# Side-chain requirements of a nanobody against a Cylindrospermopsis DUF4168 protein

A helical surface that mixes flexible methionines with charged and polar side chains poses a chemical problem: a binder must cover the nonpolar atoms without stripping water from charges it cannot pair. The site on this DUF4168 domain-containing protein from Cylindrospermopsis was such a surface. All structures and outcomes below were computed, and no affinity was measured.

Target sequence: MLSKLSKFPLLSIFTAASLIFTFPLNANGQNPAITSSEITNYAQTVMIMEPKRQQAFKEIKTLINTRAIPTIICNDANSIKFLPISAQKIAINYCNEYEETVSQHSLTVDRFNQITAEINNNSVLKERVQKLIMEKMGL

Starting nanobody (VHH): QLQLVESGGGLVQAGGSMRLSCAASGSESGHPVGWHRQAPGKQRELVAAIFFDNGFYDDSVKGRFTISRDNTKNTVYLQMNSLKVEDTAVYYCARGKGTPNQKQYWGQGTQVTVSS

Backbone model:
Amino acid sequence: MLSKLSKFPLLSIFTAASLIFTFPLNANGQNPAITSSEITNYAQTVMIMEPKRQQAFKEIKTLINTRAIPTIICNDANSIKFLPISAQKIAINYCNEYEETVSQHSLTVDRFNQITAEINNNSVLKERVQKLIMEKMGL
Amino acid sequence: QLQLVESGGGLVQAGGSMRLSCAASGSESGHPVGWHRQAPGKQRELVAAIFFDNGFYDDSVKGRFTISRDNTKNTVYLQMNSLKVEDTAVYYCARGKGTPNQKQYWGQGTQVTVSS
Repeated sequence: MLSKLSKFPLLSIFTAASLIFTFPLNANGQNPAITSSEITNYAQTVMIMEPKRQQAFKEIKTLINTRAIPTIICNDANSIKFLPISAQKIAINYCNEYEETVSQHSLTVDRFNQITAEINNNSVLKERVQKLIMEKMGL
Repeated sequence: QLQLVESGGGLVQAGGSMRLSCAASGSESGHPVGWHRQAPGKQRELVAAIFFDNGFYDDSVKGRFTISRDNTKNTVYLQMNSLKVEDTAVYYCARGKGTPNQKQYWGQGTQVTVSS
């Protein structure tokens, strides 16, 4: 069972945390600091992708007719290959849109997942990102 | 088209509790919803919001207020505990934009008065 406490929806079902095999950019093994532009690009990506994630989840749930949907991780083909073919198609289409949207906002999938992991471990950063998303939603 | 109706306001003694409801006609589950308040002579301020699977709270209400959603009733709730006189305001629910093309919607507000 994956992430369930402080849930940003992209983490719990369709994204992988990059913590296991992250390749940091500096020689000290530390991840680069998150810039203000990266926070903005991240928030915009989440705002665009979360409705799409919710729709894909609903469609897959209908097709597998179970109470529990297996964890689906876009950069882990093993998480997708055991779904029925029709559900695999939906998951693949979502993951392609995810990768495209991340790239359109000047991030790589690895950097997006790294920022996601840091948000989950830093409540001040999480609140900053939440406020930015709410602002873009007109809240 | 879309209408938001707040209910549950009224008079309550300081230290008391109150629950506000925001019912939406035709609202989908997962839509961003915020509770705002406007005290006399002050600007409207965001108090709490629910968007996707996340909740947000202004520091002035953190630990005392809880926002929640009942998708079967298309209703968002604001549970207000340990109320203070400074919580006195008109409380409005607002549905934010899910996409850039969507319109923002506001309810007409419900008065909350906290007496000492």

Numbering is sequential along each chain. Each mutation was made on the running best and compared with it.

## CDR1 and CDR3 at the target's C-terminus

In trial 1, the CDR1 mutation P32F decreased predicted affinity. The proline had rested against target M137 and L139, whereas the variant could not be placed reliably. A phenyl ring may have been too bulky for this position.

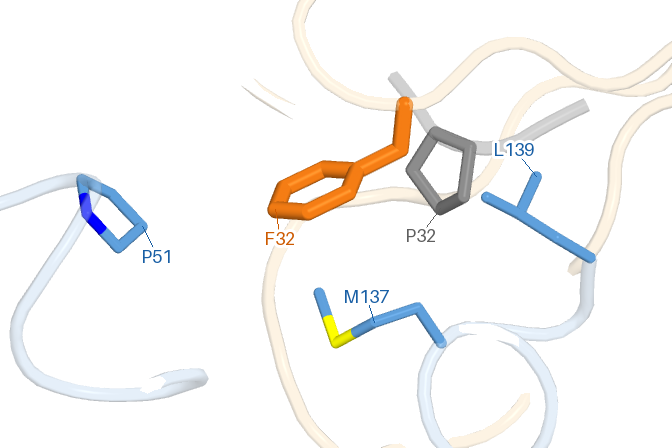
Binder mutation P32F is shown with target P51, M137 and L139, with the old side chain in gray, the new one in orange and target residues in blue. Here and below, any dashes link polar atoms that lie close in one sampled model; the text goes by what most predictions agree on, which may be fewer bonds.

Predicted affinity decreased sharply with G96Y in CDR3 (trial 2). The glycine had only grazed target M137 and L139, and the tyrosine variant gave no dependable model of the complex, perhaps for lack of room. The starting design remained the running best.

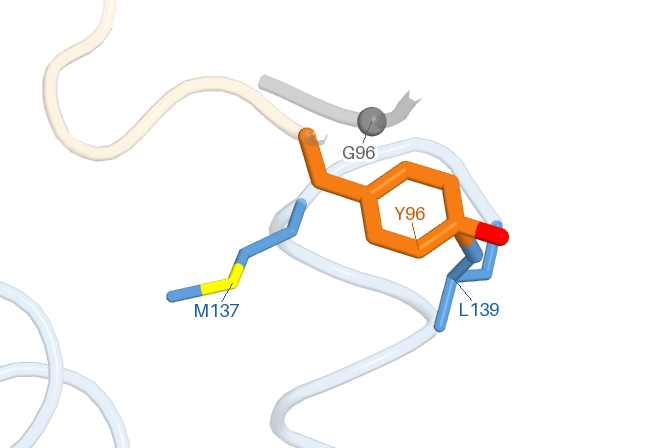
Binder mutation G96Y is shown with target M137 and L139.

## CDR2 across the target's helices

Trial 3, G55I, increased predicted affinity and became the running best. The glycine had brushed target Q130, and the isoleucine lightly touched both Q130 and M134. The nanobody also shifted: binder F51 gained target E50 and P51 but lost I133, binder D53 met target L10, and binder F56 left target M134. Since the isoleucine made so little contact, the benefit may have come from this repositioning.

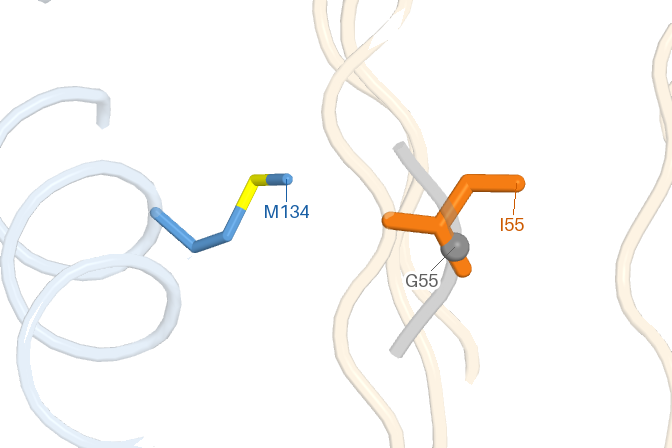
Binder mutation G55I is shown beside target M134.

F52K, in trial 4, caused a large decrease in predicted affinity. The phenylalanine had lain against target E50, P51 and Q54, and no reliable arrangement emerged for the lysine variant. Although lysine could in principle pair with E50, a flat nonpolar face apparently mattered more than a complementary charge.

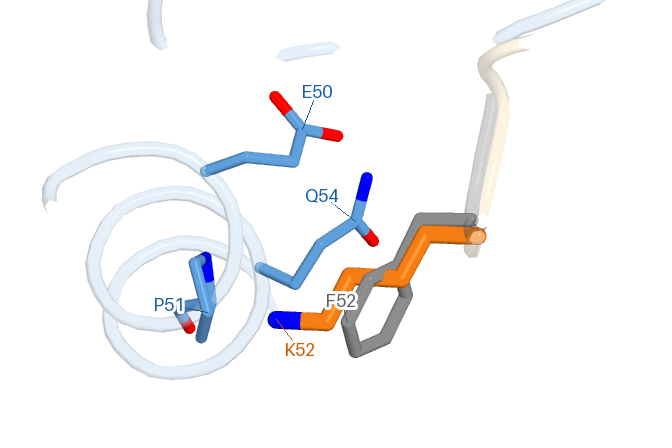
The F52K variant is laid onto the earlier design's pose, with target E50, P51 and Q54.

In trial 5, F51W greatly increased predicted affinity and was carried forward with G55I. The phenylalanine had contacted target E50, P51, M134 and M137. Tryptophan kept these partners and added V46, M47 and I133, while binder D53 lost target L10. The larger indole probably filled the mostly hydrophobic space between the two helical segments more completely.

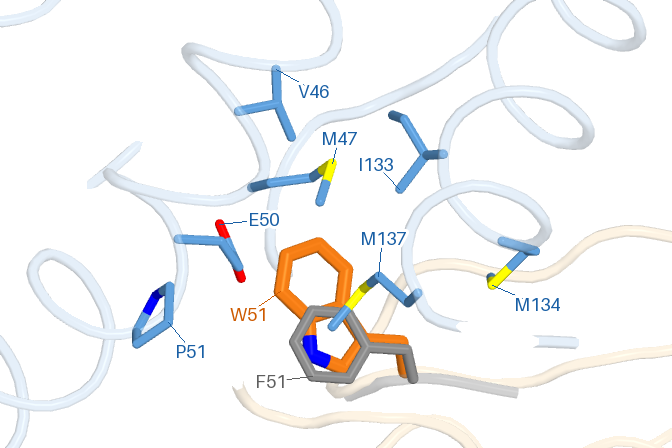
Binder mutation F51W is shown among target V46, M47, E50, P51, I133, M134 and M137.

## The target's last helix and tail

With G96R (trial 6), predicted affinity decreased steeply. Where glycine had skimmed target M137, G138 and L139, arginine pressed against G138 and hydrogen-bonded to its backbone, and binder D53 gained target S12. However, binder H36 lost target L139, and binder K97 lost both its packing and its backbone-to-backbone hydrogen bond with target M137. Together with G96Y, this suggested that a large side chain here disrupts the seating of the target's tail.

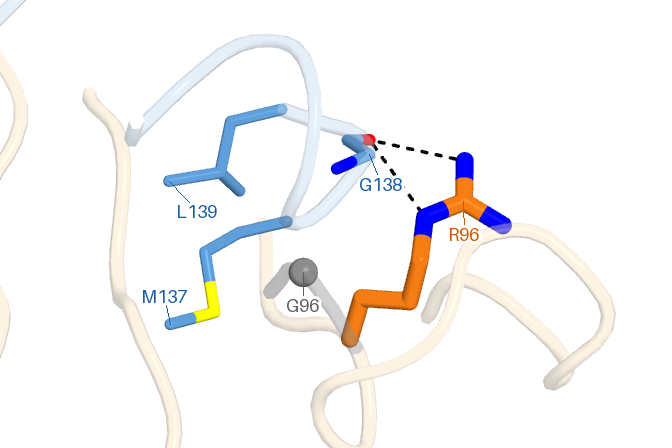
Binder mutation G96R is shown with target M137, G138 and L139.

Trial 7, F56Y in CDR2, left predicted affinity essentially unchanged. Both rings lay against target Q130 and K131, and tyrosine also reached M134. This partly polar stretch seemed to tolerate the hydroxyl without rewarding it, and F56 was retained.

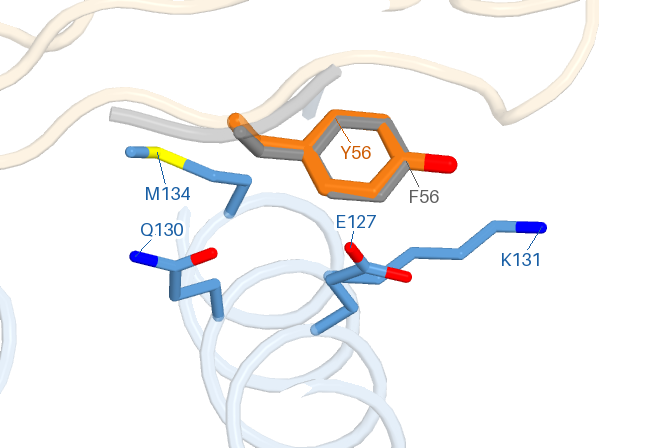
Binder mutation F56Y is shown with target E127, Q130, K131 and M134.

A large decrease in predicted affinity followed P32G in trial 8. The proline's packing against target M137 and L139 dwindled to a faint contact with L139, and binder K97 no longer packed against M137. New contacts from binder W51 to target L139 and from binder Q104 to target G138 did not compensate. Glycine removed nonpolar surface and may also have loosened CDR1.

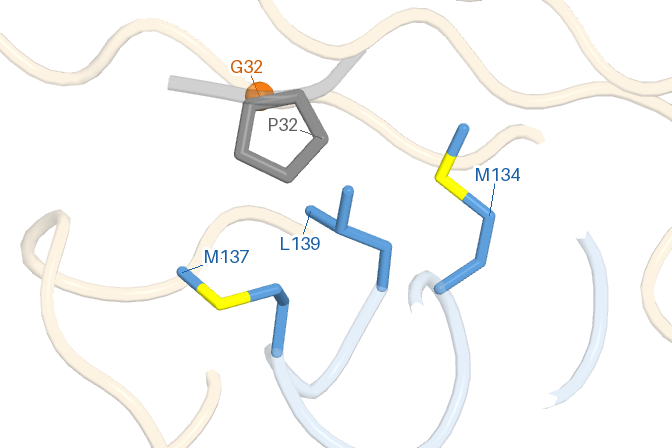
Binder mutation P32G is shown with target M134, M137 and L139.

Predicted affinity held steady with V33L in CDR1 (trial 9). Leucine, like valine, made only glancing contact with target L139, so its extra carbon added no evident packing.

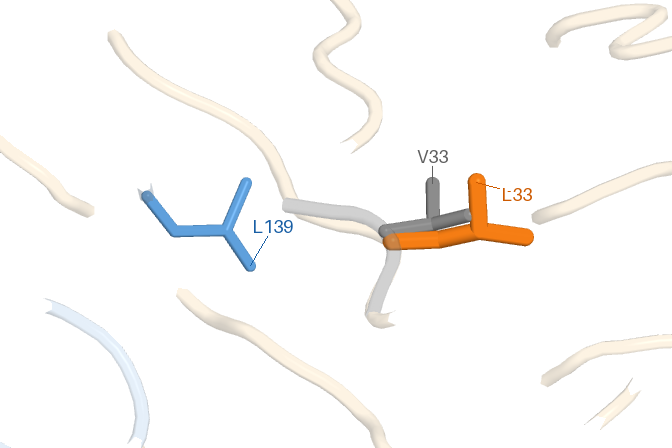
Mutation V33L is shown near target L139, with the old binder laid onto the new pose.

In trial 10, V33A made no appreciable difference to predicted affinity. Alanine kept the same marginal contact with target L139. Tolerance of both a larger and a smaller side chain implied that this position contributed little, and V33 stayed.

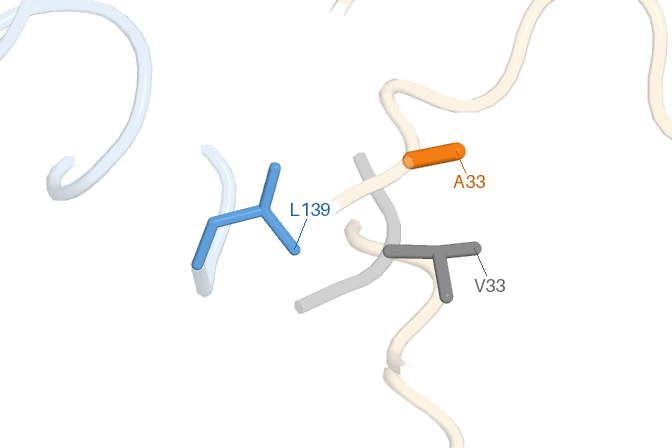
Binder mutation V33A is shown near target L139.

## CDR2 beside target Q54

D53Q, in trial 11, left predicted affinity about level and was not kept. Aspartate had scarcely reached target Q54, whereas glutamine formed a hydrogen bond with it. That bond may simply have replaced comparable bonds to water.

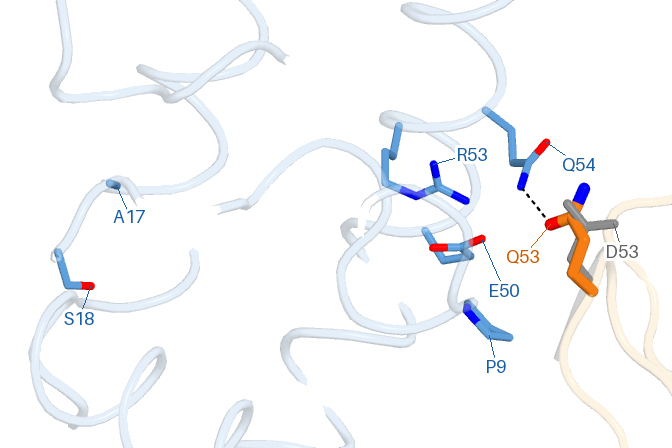
Binder mutation D53Q is shown with nearby target residues, including E50, R53 and Q54.

Predicted affinity decreased with F52N in trial 12. Of the phenylalanine's target partners, asparagine kept Q54 but gave up E50 and P51, and the adjacent binder W51 lost target V46. As with lysine, a polar replacement seemed unable to substitute for the ring, in keeping with the tendency of aromatic faces to pack well against proline.

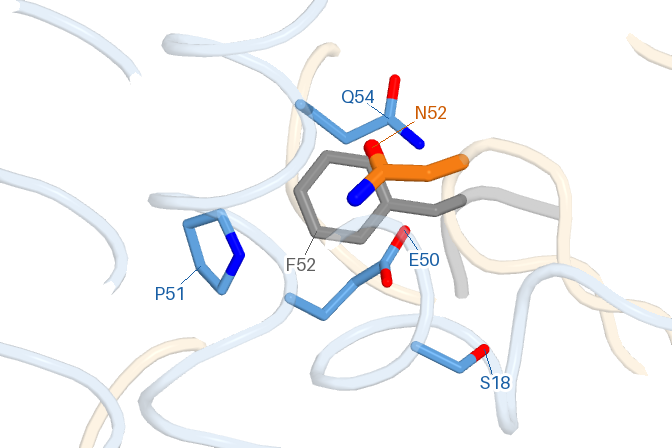
Binder mutation F52N is shown with target S18, E50, P51 and Q54.

## Around target M134

Trial 13 repeated P32F, now alongside G55I and F51W, and predicted affinity decreased markedly. Phenylalanine kept the proline's contacts with target M137 and L139 and added M134. Binder L46 also gained M134, but binder W51 lost it. The ring may have disturbed the tryptophan's fit, a cost that additional contacts did not repay.

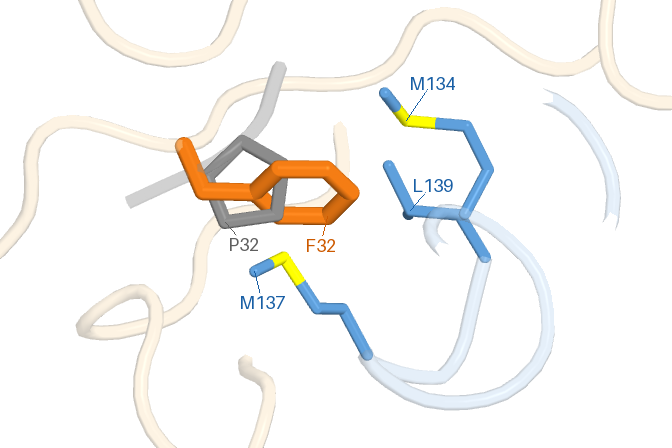
Binder mutation P32F is shown with target M134, M137 and L139.

W51Y decreased predicted affinity in trial 14. Tyrosine hydrogen-bonded to the backbone of target M47 and still lay against E50, M134 and M137, but the tryptophan's packing with V46, M47, P51 and I133 disappeared. With both phenylalanine and tyrosine falling short, the breadth of the indole was its likeliest advantage.

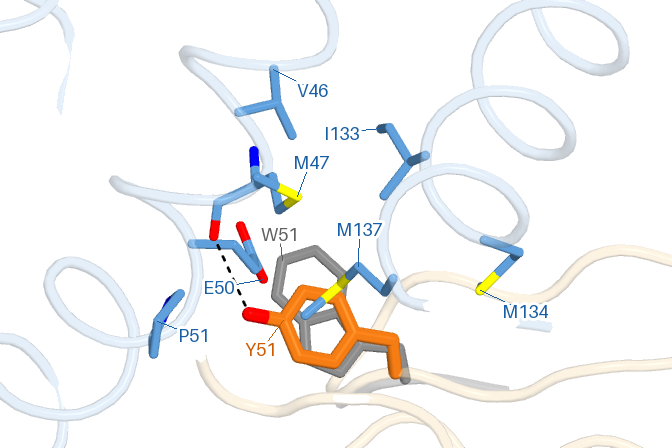
Binder mutation W51Y is shown among target V46, M47, E50, P51, I133, M134 and M137.

In trial 15, I55T had little effect on predicted affinity, and I55 was retained. In the running best, the isoleucine's backbone hydrogen-bonded to target Q130, and threonine preserved that bond. Both residues are β-branched, so restraint of the backbone relative to glycine may have mattered more than hydrophobicity.

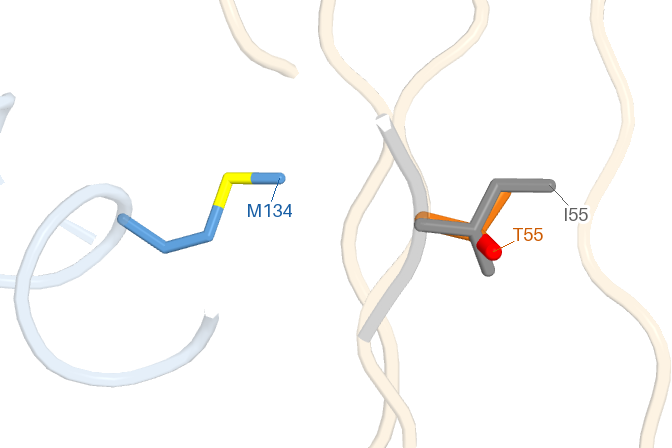
Binder mutation I55T is shown beside target M134.

## The whole interface

The best design overall carried G55I and F51W. Its predicted affinity was far higher than that of the start, although the interface was modelled with only moderate confidence.

Final nanobody: QLQLVESGGGLVQAGGSMRLSCAASGSESGHPVGWHRQAPGKQRELVAAIWFDNIFYDDSVKGRFTISRDNTKNTVYLQMNSLKVEDTAVYYCARGKGTPNQKQYWGQGTQVTVSS

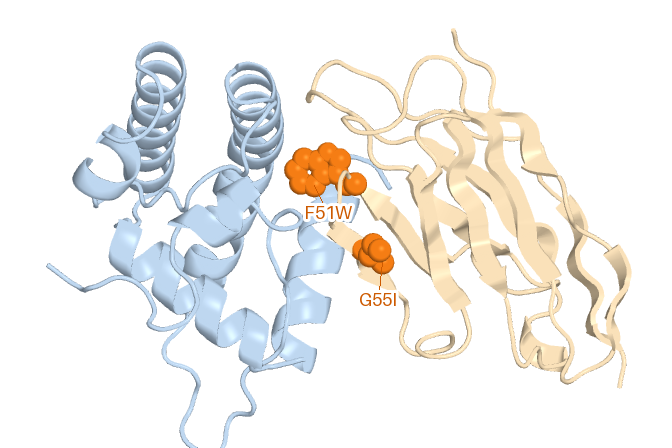
The final complex is shown with the target in pale blue, the binder in pale orange and the side chains that differ from the start as orange spheres.

The predictions favored an aromatic core in CDR2: tryptophan at binder position 51 to bridge the helices bearing target M47 and M134, and phenylalanine at 52 against target E50, P51 and Q54. Near target M137 and L139, they favored compact binder residues, proline at 32 and glycine at 96. These accompanied hydrogen bonds from binder K97 and Q104 to the target's backbone which, like the salt bridge from binder K62 to target E127, were never tested directly.

Binder position 55 accepted isoleucine or threonine, while 33, 53 and 56 tolerated the modest changes tried. The predictions argued against bulk at 32 or 96, glycine at 32, polar replacements at 52 and smaller rings at 51, even where a replacement offered a new hydrogen bond.